The target was a bacterial protein of the OsmC family. Its binding site lay mostly on helices, where a few nonpolar side chains sat among many charged ones.

Target sequence: MTIKLERLDDAFHLRATNEQGNSVETDASPAIGGGGRGMRPMEMLLSSLGACSSIDVIDILRKMRQPLQDIKVTLNGEREKDKTPSLFTDIHIVFDLYGDLDVDKAKRAVDMSMEKYCSVAKIVEKTAKITWEANVVAG

The starting design was a helical minibinder of 74 residues: GPSYSEVERAVREAYRRAKRLLERNPGDSRAIEEALIIRLDAMREAERVGVPMEEAQRLMDDLQRIIDEQLRAQ

The predicted pose of the binder on its target:
């Protein structure tokens, strides 16, 4: 797996491109002169955690033949207050799962992802406490 | 990563184990979940080979067909 980054301005705006030509953009905080034209790196870390776990949940629910209509995920991360670098200490993830789903199967799909299959979660959990909840929203 | 022949053997063993589990425990939610875990684990190992594994895919597709049958029986 290879990711290439290039600078898009004369400051901190970066584009990361994969081997297939897909890209994401980052920028620095305004406090050090960032232009706000992309996510901050720590926001991308949370985004990757949500994306990785959501892919697992979608896949597992399909294999359980659950009729998932939509998924919305909210991540909240708390950071160390008095350290440099300032790492995440706690991350809470809310999975809102839309459809006529079996509640136990929906909860189990989330648990399977977070406990075993989400590689981003397995990396991040070495330094932060991850908690989560799964909600089935009526379809 | 793991060799093609080692993974193909492991996938066959996973398939047999999961199929037997489902046959011995018709309609049982725990057995269905365990068979799904076996399938997910086997596919992740097959992906590490880096090339398509047609026989492994056929076995896991057949396992999913059996899982689907068990899900309909619930």
């Amino acid at each position: 797996m290879t990711i290439k980054l290039e600078r898009l301005d004369d400051a901190f705006h970066l584009r990361a491109t994969n081997e297939q030509g897909n890209s994401v953009e980052t920028d620095a905080s305004p406090a050090i002169g960032g232009g706000g034209r992309g996510m901050r790196p720590m926001e991308m870390l949370l985004s990757s955690l949500g994306a990785c776990s959501s892919i697992d949940v979608i896949d597992i629910l399909r294999k359980m033949r659950q009729p998932l209509q939509d998924i919305k995920v909210t991540l909240n991360g708390e950071r160390e207050k008095d350290k440099t670098p300032s790492l995440f200490t706690d991350i809470h993830i809310v999975f809102d799962l839309y459809g006529d789903l079996d509640v136990d199967k929906a909860k189990r799909a989330v648990d399977m992802s977070m406990e075993k299959y989400c590689s981003v979660a397995k990396i991040v959990e070495k330094t932060a406490k991850i908690t989560w909840e799964a909600n089935v929203v009526a379809g | 990563g793991p060799s093609y022949s080692e993974v193909e053997r492991a996938v066959r063993e996973a398939y047999r184990r999961a199929k037997r589990l489902l046959e011995r425990n018709p309609g049982d939610s725990r057995a269905i979940e365990e068979a799904l875990i076996i399938r997910l684990d086997a596919m992740r190992e097959a992906e590490r080979v880096g090339v398509p594994m047609e026989e492994a895919q056929r076995l896991m597709d057949d396992l999913q067909r059996i899982i689907d049958e068990q899900l309909r029986a619930q």

One side of the site included target residues D56, D59, I60, K63, M64 and the loop residue R65, and the other included K105, R108, M112, K116 and Y117. The binder faced them with its second and third helices. All structures and binding outcomes here were predicted by computer, and none was measured in an experiment. Each round mutated the best design so far, called the template.

## Round 1: Q64M

Binder residue Q64, on helix 3, lay against the target's K63 and hydrogen-bonded to its backbone. The Q64M variant was predicted to bind better, and it became the template.

The methionine only grazed target K105, but the binder shifted position. Its L36 now met target M112, I37 met target K116, and R39 took up a hydrogen bond to the K63 backbone. Binder E33 lost its salt bridge to target R108, L36 left target K63, and the charge of R39 no longer crowded that lysine. The gain probably came from this resettling more than from the methionine's own contact.

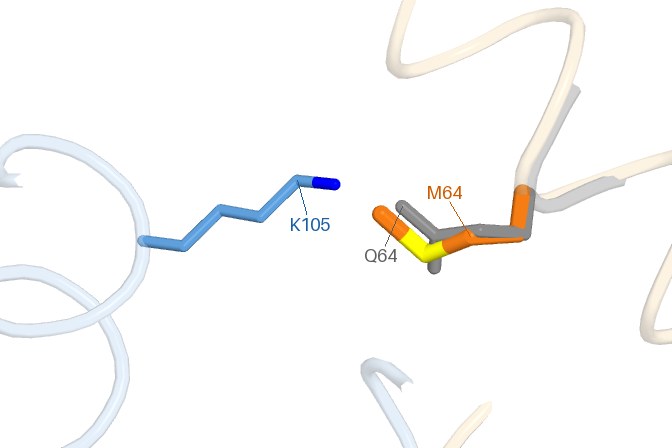
Q64M near target K105, with the old binder laid onto the new pose, the old side chain gray, the new one orange and the target blue. In every panel, a dashed line is a polar contact in that particular model; the discussion ignores those that don't recur across predictions.

## Round 2: L36E, I37L, E47I

On binder helix 2, L36 touched the target's M64 and M112, I37 rested on its K116, and E47 formed a salt bridge with its K63 while lying near its acidic D59. In the L36E/I37L/E47I variant, predicted recognition of the target was far poorer.

No reliable bound structure emerged, so there were no new contacts to read. Putting a charge against two methionines was plausibly costly, though any of the three mutations could have contributed.

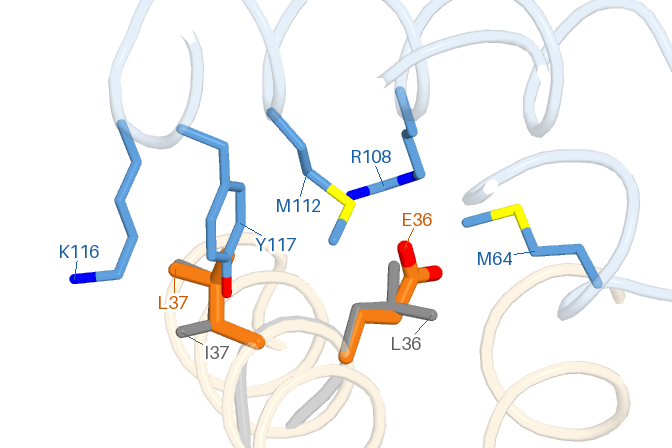
I37L and L36E overlaid on the template's pose, with target M64, R108, M112, K116 and Y117.

## Round 3: L40Q, M43T, E47P

Binder L40 nestled among the target's I60, K63, M112 and Y117. Farther along helix 2, M43 leaned on that same lysine and E47 paired with its charge. Together, L40Q, M43T and E47P greatly weakened predicted affinity.

The binder could not be placed with confidence. Glutamine brought polarity into a greasy patch, threonine offered less reach, and proline tends to break helices, so there were several possible causes.

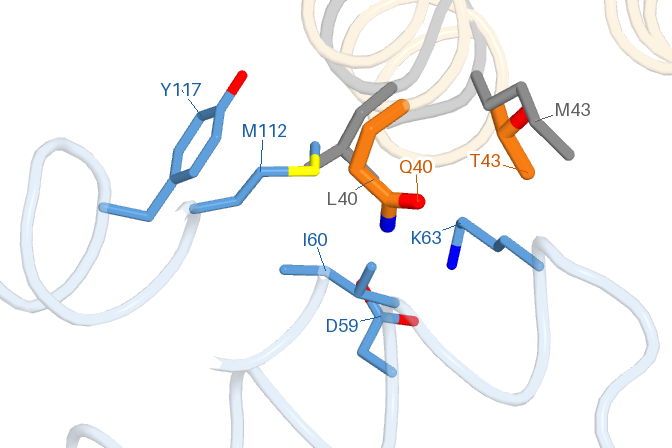
L40Q and M43T overlaid on the template's pose, with target D59, I60, K63, M112 and Y117.

## Round 4: I37Q, E47Q, D68N

Three binder residues became amides: I37, which touched target K116, and the acids E47 and D68, which paired with target K63 and K105 respectively. This variant was predicted to bind far worse.

Its position on the target was uncertain. Amides can form hydrogen bonds, but they probably made poor substitutes for a nonpolar contact and two salt bridges.

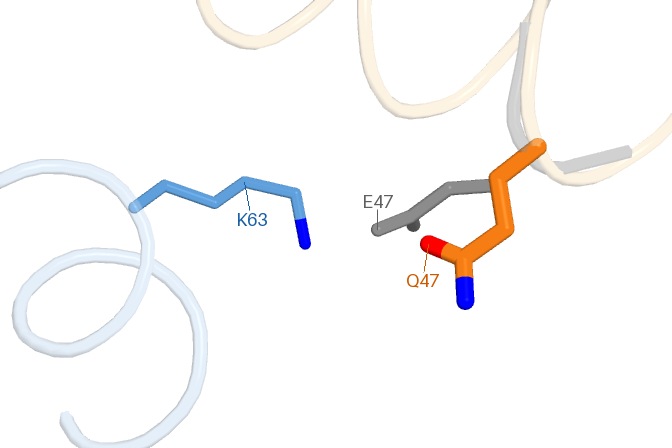
E47Q overlaid on the template's pose, beside target K63.

## Round 5: R44N

Binder R44 reached from helix 2 to form salt bridges with the target's D56 and D59. In the R44N variant, modelled recognition was much poorer.

No dependable complex resulted. Asparagine is short and neutral, which suggested that this template relied on the arginine reaching the two acids.

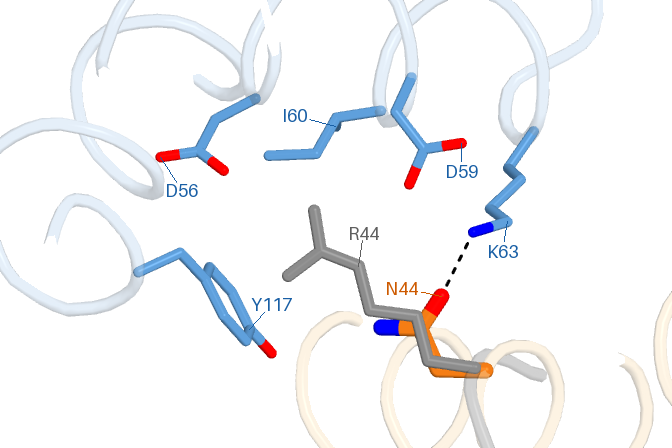
R44N with target D56, D59, I60, K63 and Y117.

## Round 6: E33D, R44D, D62E

Binder E33 sat near the like-charged target E115, R44 bridged to target D56 and D59, and D62 on helix 3 had no lasting contact. The combination of E33D, R44D and D62E weakened predicted affinity.

The new D33 paired with target R108, while D44 paired with target K63 but lay close to the negative D59. Binder L71 gained contact with target K105, Q74 hydrogen-bonded to target R108, and R39 approached the positive target R65. The lost arginine bridges and new repulsions may have outweighed the gains.

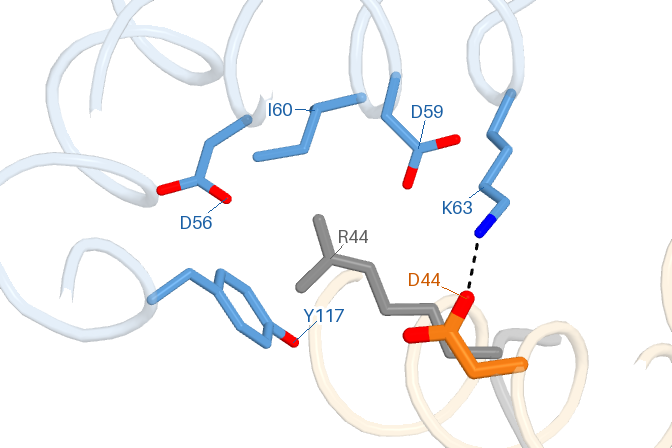
R44D with target D56, D59, I60, K63 and Y117.

## Round 7: E47F

Phenylalanine replaced binder E47, which lay near an attractive charge, target K63, and a repulsive one, target D59. The E47F variant was expected to bind far worse.

It had no clear placement. The salt bridge was apparently worth more than any relief from the neighbouring acid.

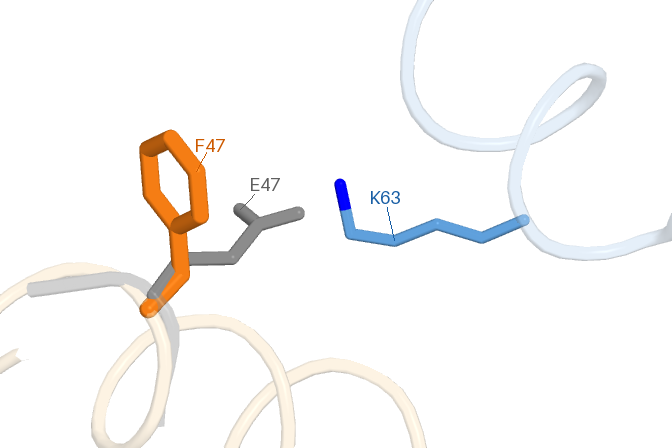
E47F overlaid on the template's pose, beside target K63.

## Round 8: E33P, L40F, E47R

Binder E33 lay near target E115, L40 filled the patch around target I60 and M112, and E47 paired with target K63. In the E33P/L40F/E47R variant, predicted recognition fell steeply.

With no trustworthy complex, the cause remained open. Proline may have disturbed helix 2, phenylalanine may have been too bulky, and arginine may have repelled the lysine.

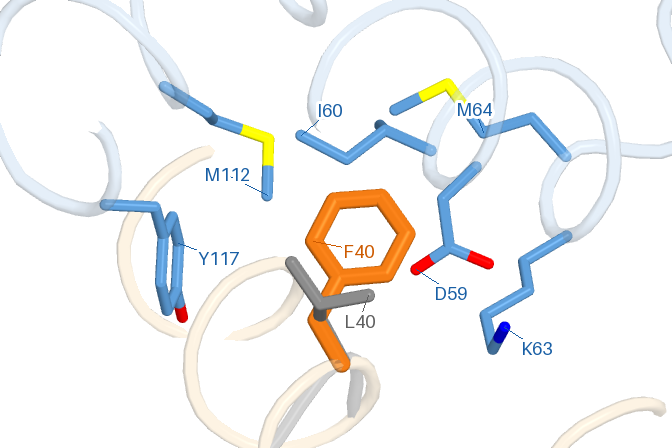
L40F overlaid on the template's pose, with target I60, K63, M64, M112 and Y117.

## Round 9: E33I, R44Q, E47R

These mutations replaced three charged residues on binder helix 2: E33 near target E115, R44 paired with target D56 and D59, and E47 paired with target K63. The set sharply reduced computed affinity.

No convincing binding mode appeared. Losing the salt bridges on two successive helical turns was a likely cause, though neither loss was isolated here.

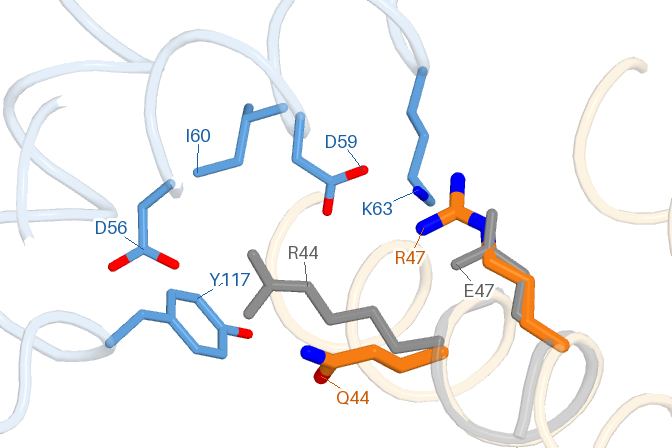
R44Q and E47R overlaid on the template's pose, with target D56, D59, I60, K63 and Y117.

## Round 10: E34D

Binder E34, on helix 2, had no persistent contact with the target, and aspartate shortened it by one carbon while keeping its charge. The E34D variant was predicted to bind far worse.

Its placement was unreliable, and the contacts did not explain why.

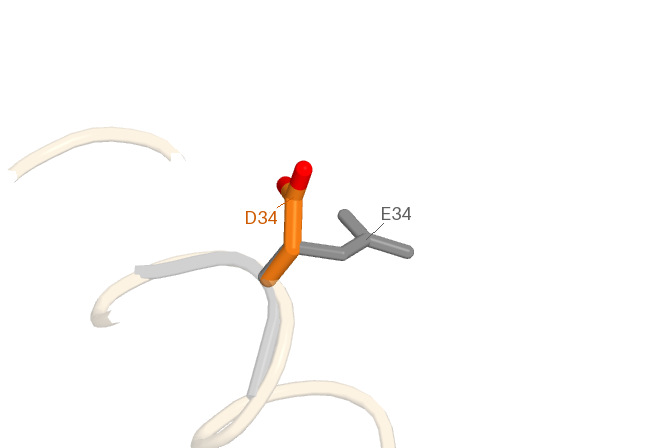
E34D overlaid on the template's pose, with no target residue near enough to draw.

## Round 11: L36S, R44A, E47I

Binder L36 lay against the target's M64 and M112, while R44 and E47 supplied salt bridges to its D56, D59 and K63. In the L36S/R44A/E47I variant, modelled recognition was far poorer.

The binder found no definite position. It had given up nonpolar packing and charge pairing at once, and both may have mattered.

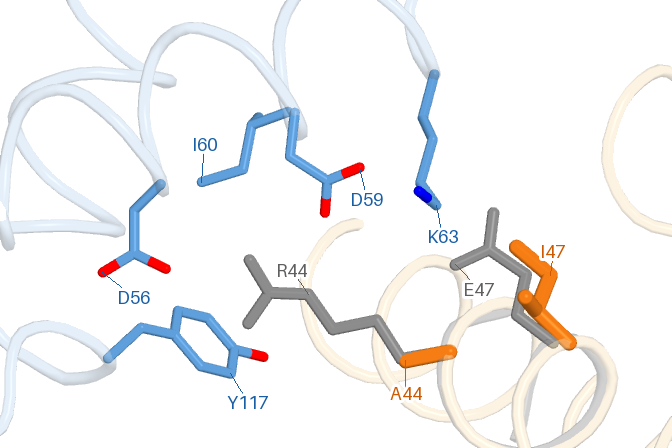
R44A and E47I overlaid on the template's pose, with target D56, D59, I60, K63 and Y117.

## Round 12: D61A

Binder D61, on helix 3, formed a salt bridge with R65 in the target's loop. D61A greatly weakened predicted affinity.

The modelled complex was uncertain. Alanine cannot pair with arginine, so helix 3 probably lost a tether.

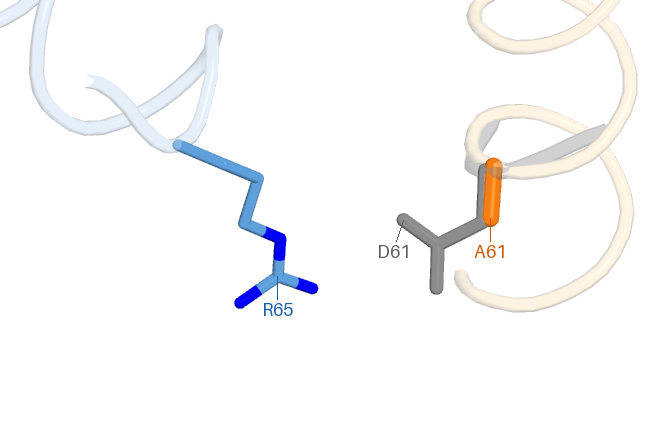
D61A overlaid on the template's pose, beside target R65.

## Round 13: L40Q

This time L40Q came alone, replacing the binder leucine that touched target I60, K63, M112 and Y117. The variant was predicted to bind much worse.

No credible bound arrangement remained. Leucine had spanned both sides of the site, and a polar amide was probably costly to bury there.

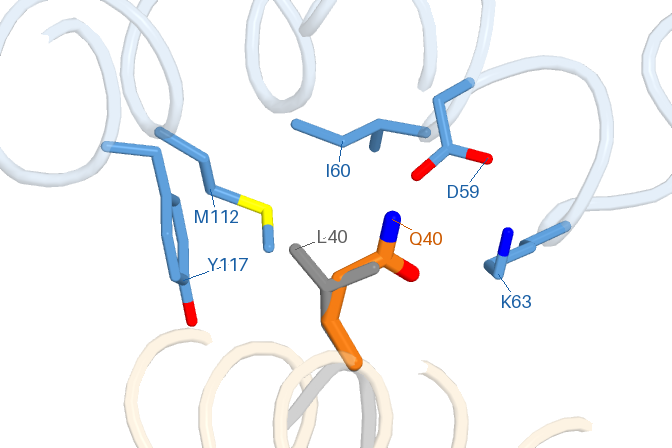
L40Q overlaid on the template's pose, with target D59, I60, K63, M112 and Y117.

## Round 14: D41W

Binder D41, on helix 2, hydrogen-bonded to the target's Y117. In the D41W variant, computed recognition was much poorer.

The tryptophan's contacts could not be established. Its large ring cannot accept a hydrogen bond as a carboxylate does, and it may also have crowded the interface.

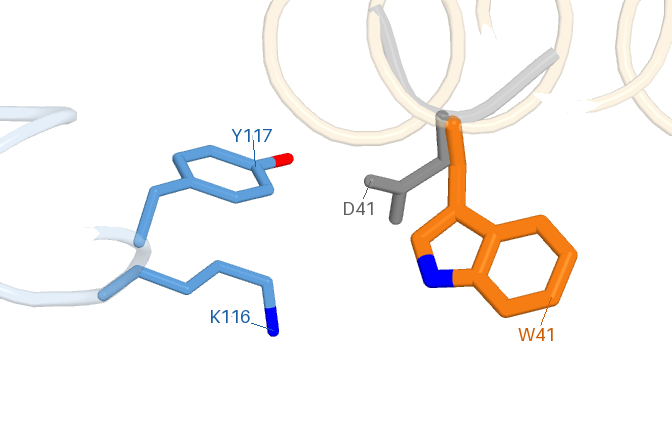
D41W overlaid on the template's pose, with target K116 and Y117.

## Round 15: D68A

Binder D68, on helix 3, paired with the target's K105. Trimming it to alanine cut predicted affinity severely.

The binder had no well-defined placement. Together with D61A, this suggested that helix 3 needed both acids to hold it against the target's positive charges.

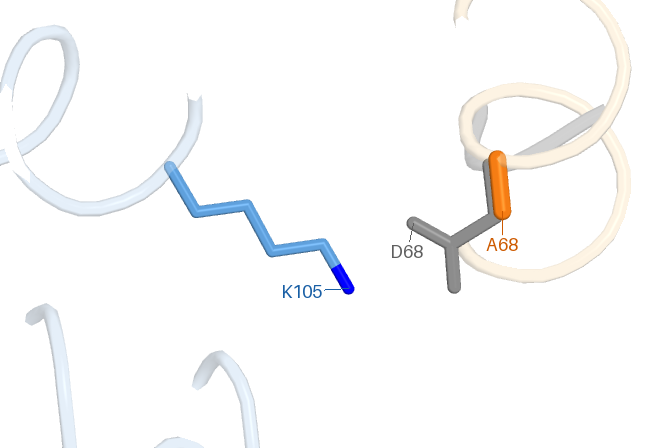
D68A overlaid on the template's pose, beside target K105.

## Round 16: I37A, R44Q, D68Y

Binder I37 rested on target K116, R44 paired with target D56 and D59, and D68 paired with target K105. The I37A/R44Q/D68Y variant was expected to bind far worse.

No reliable complex emerged. Single mutations at 44 and 68 had already hurt this template, so the lost charges were plausible causes, while the effect of I37A stayed unknown.

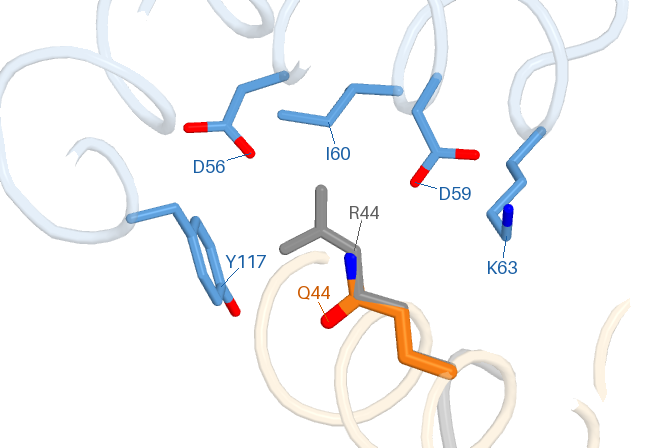
R44Q overlaid on the template's pose, with target D56, D59, I60, K63 and Y117.

## Round 17: D41N

Asparagine kept the shape of binder D41, the hydrogen-bond partner of target Y117, but removed its charge. In the D41N variant, predicted recognition was far poorer.

Its binding mode was unresolved. Since bulk could not explain this loss, both mutations at 41 pointed to the carboxylate, a strong hydrogen-bond acceptor that also complements the nearby target K116.

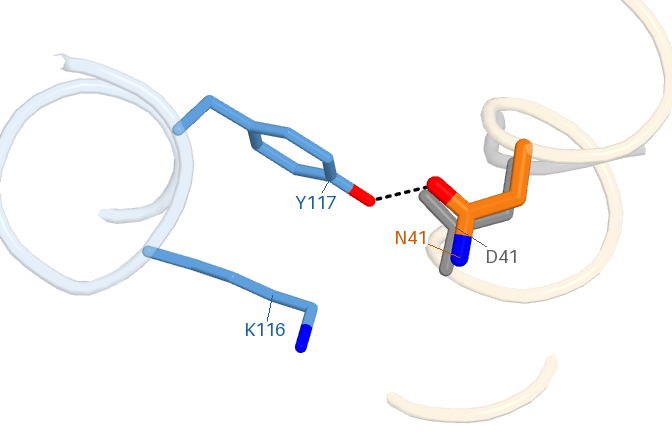
D41N with target K116 and Y117.

## Round 18: R16Q, R39L, R44N

Three binder arginines were replaced. R16 on helix 1 had no stable target contact, R39 hydrogen-bonded to the backbone of target K63, and R44 bridged to target D56 and D59. Together, the mutations greatly improved predicted affinity, and the variant became the template.

Neither Q16 nor L39 held a steady contact, while N44 hydrogen-bonded to target K63. Near the start of helix 2, S29 gained hydrogen bonds to target R108, including one involving backbone, and I32 settled against the same arginine.

R44N alone had been very damaging, so its effect evidently depended on one or both companions. Shedding three positive charges may have suited a site rich in lysine and arginine, but no single mutation could be credited.

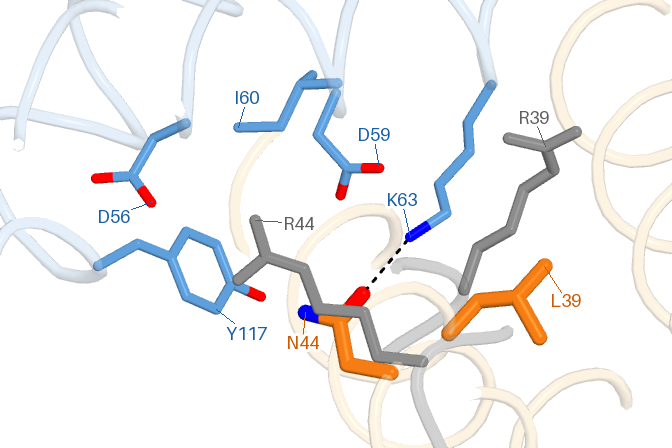
R44N and R39L with target D56, D59, I60, K63 and Y117.

## Round 19: E47W

In the new template, binder E47 formed salt bridges with target R62 and K63, still close to target D59. The E47W variant was predicted to bind worse, and was not kept.

Tryptophan made no lasting contact with the target. As with E47F, an aromatic ring apparently could not make up for lost charge pairing.

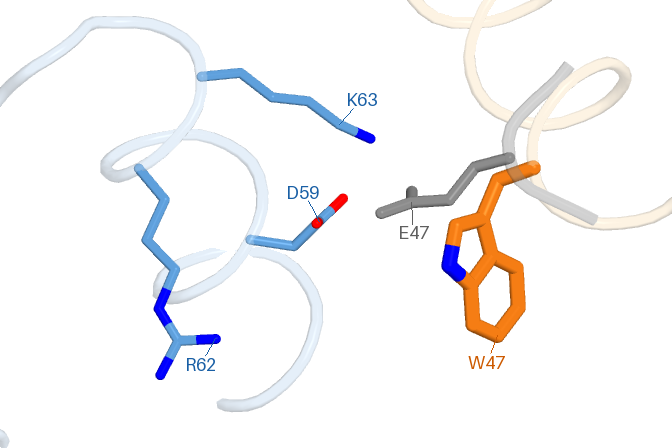
E47W with target D59, R62 and K63.

## What this target wants

The best design came from round 18. It carried R16Q, R39L, R44N and Q64M, had a confidently modelled interface, and was predicted to bind far better than the start.

Final sequence: GPSYSEVERAVREAYQRAKRLLERNPGDSRAIEEALIILLDAMNEAERVGVPMEEAQRLMDDLMRIIDEQLRAQ

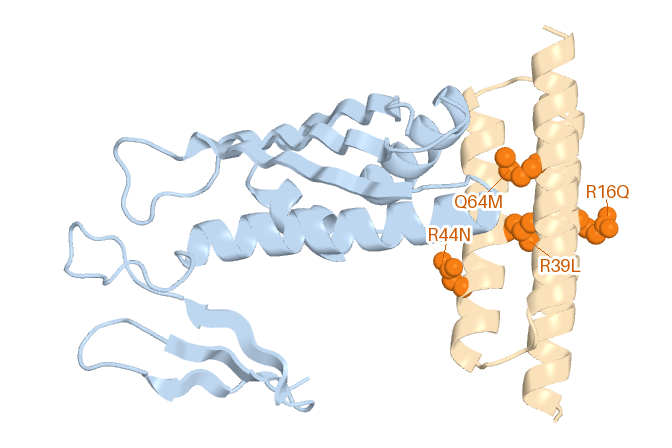
The final complex, with the target pale blue, the binder pale orange and side chains that differ from the start as orange spheres.

The predictions favored a nonpolar centre on binder helix 2, with leucine at 40 against target I60, K63, M112 and Y117. Binder L36, I37 and M43 extended that surface, although none was mutated alone. Methionine was preferred to glutamine at binder position 64, where it finally lay against the target's M64 and K105.

Around that centre, they favored acids facing the target's positive residues: D41 for target K116 and the adjacent Y117, E47 for R62 and K63, D61 for R65, and D68 for K105. Binder S29 and I32 added contacts with target R108. Position 44 depended on context, with asparagine beating arginine only alongside R16Q and R39L.

The predictions argued against a polar residue at 40, aromatic rings at 41 or 47, and neutralizing any of the four acids. E34D added a caution: even a conservative mutation with no steady target contact could carry a large predicted cost.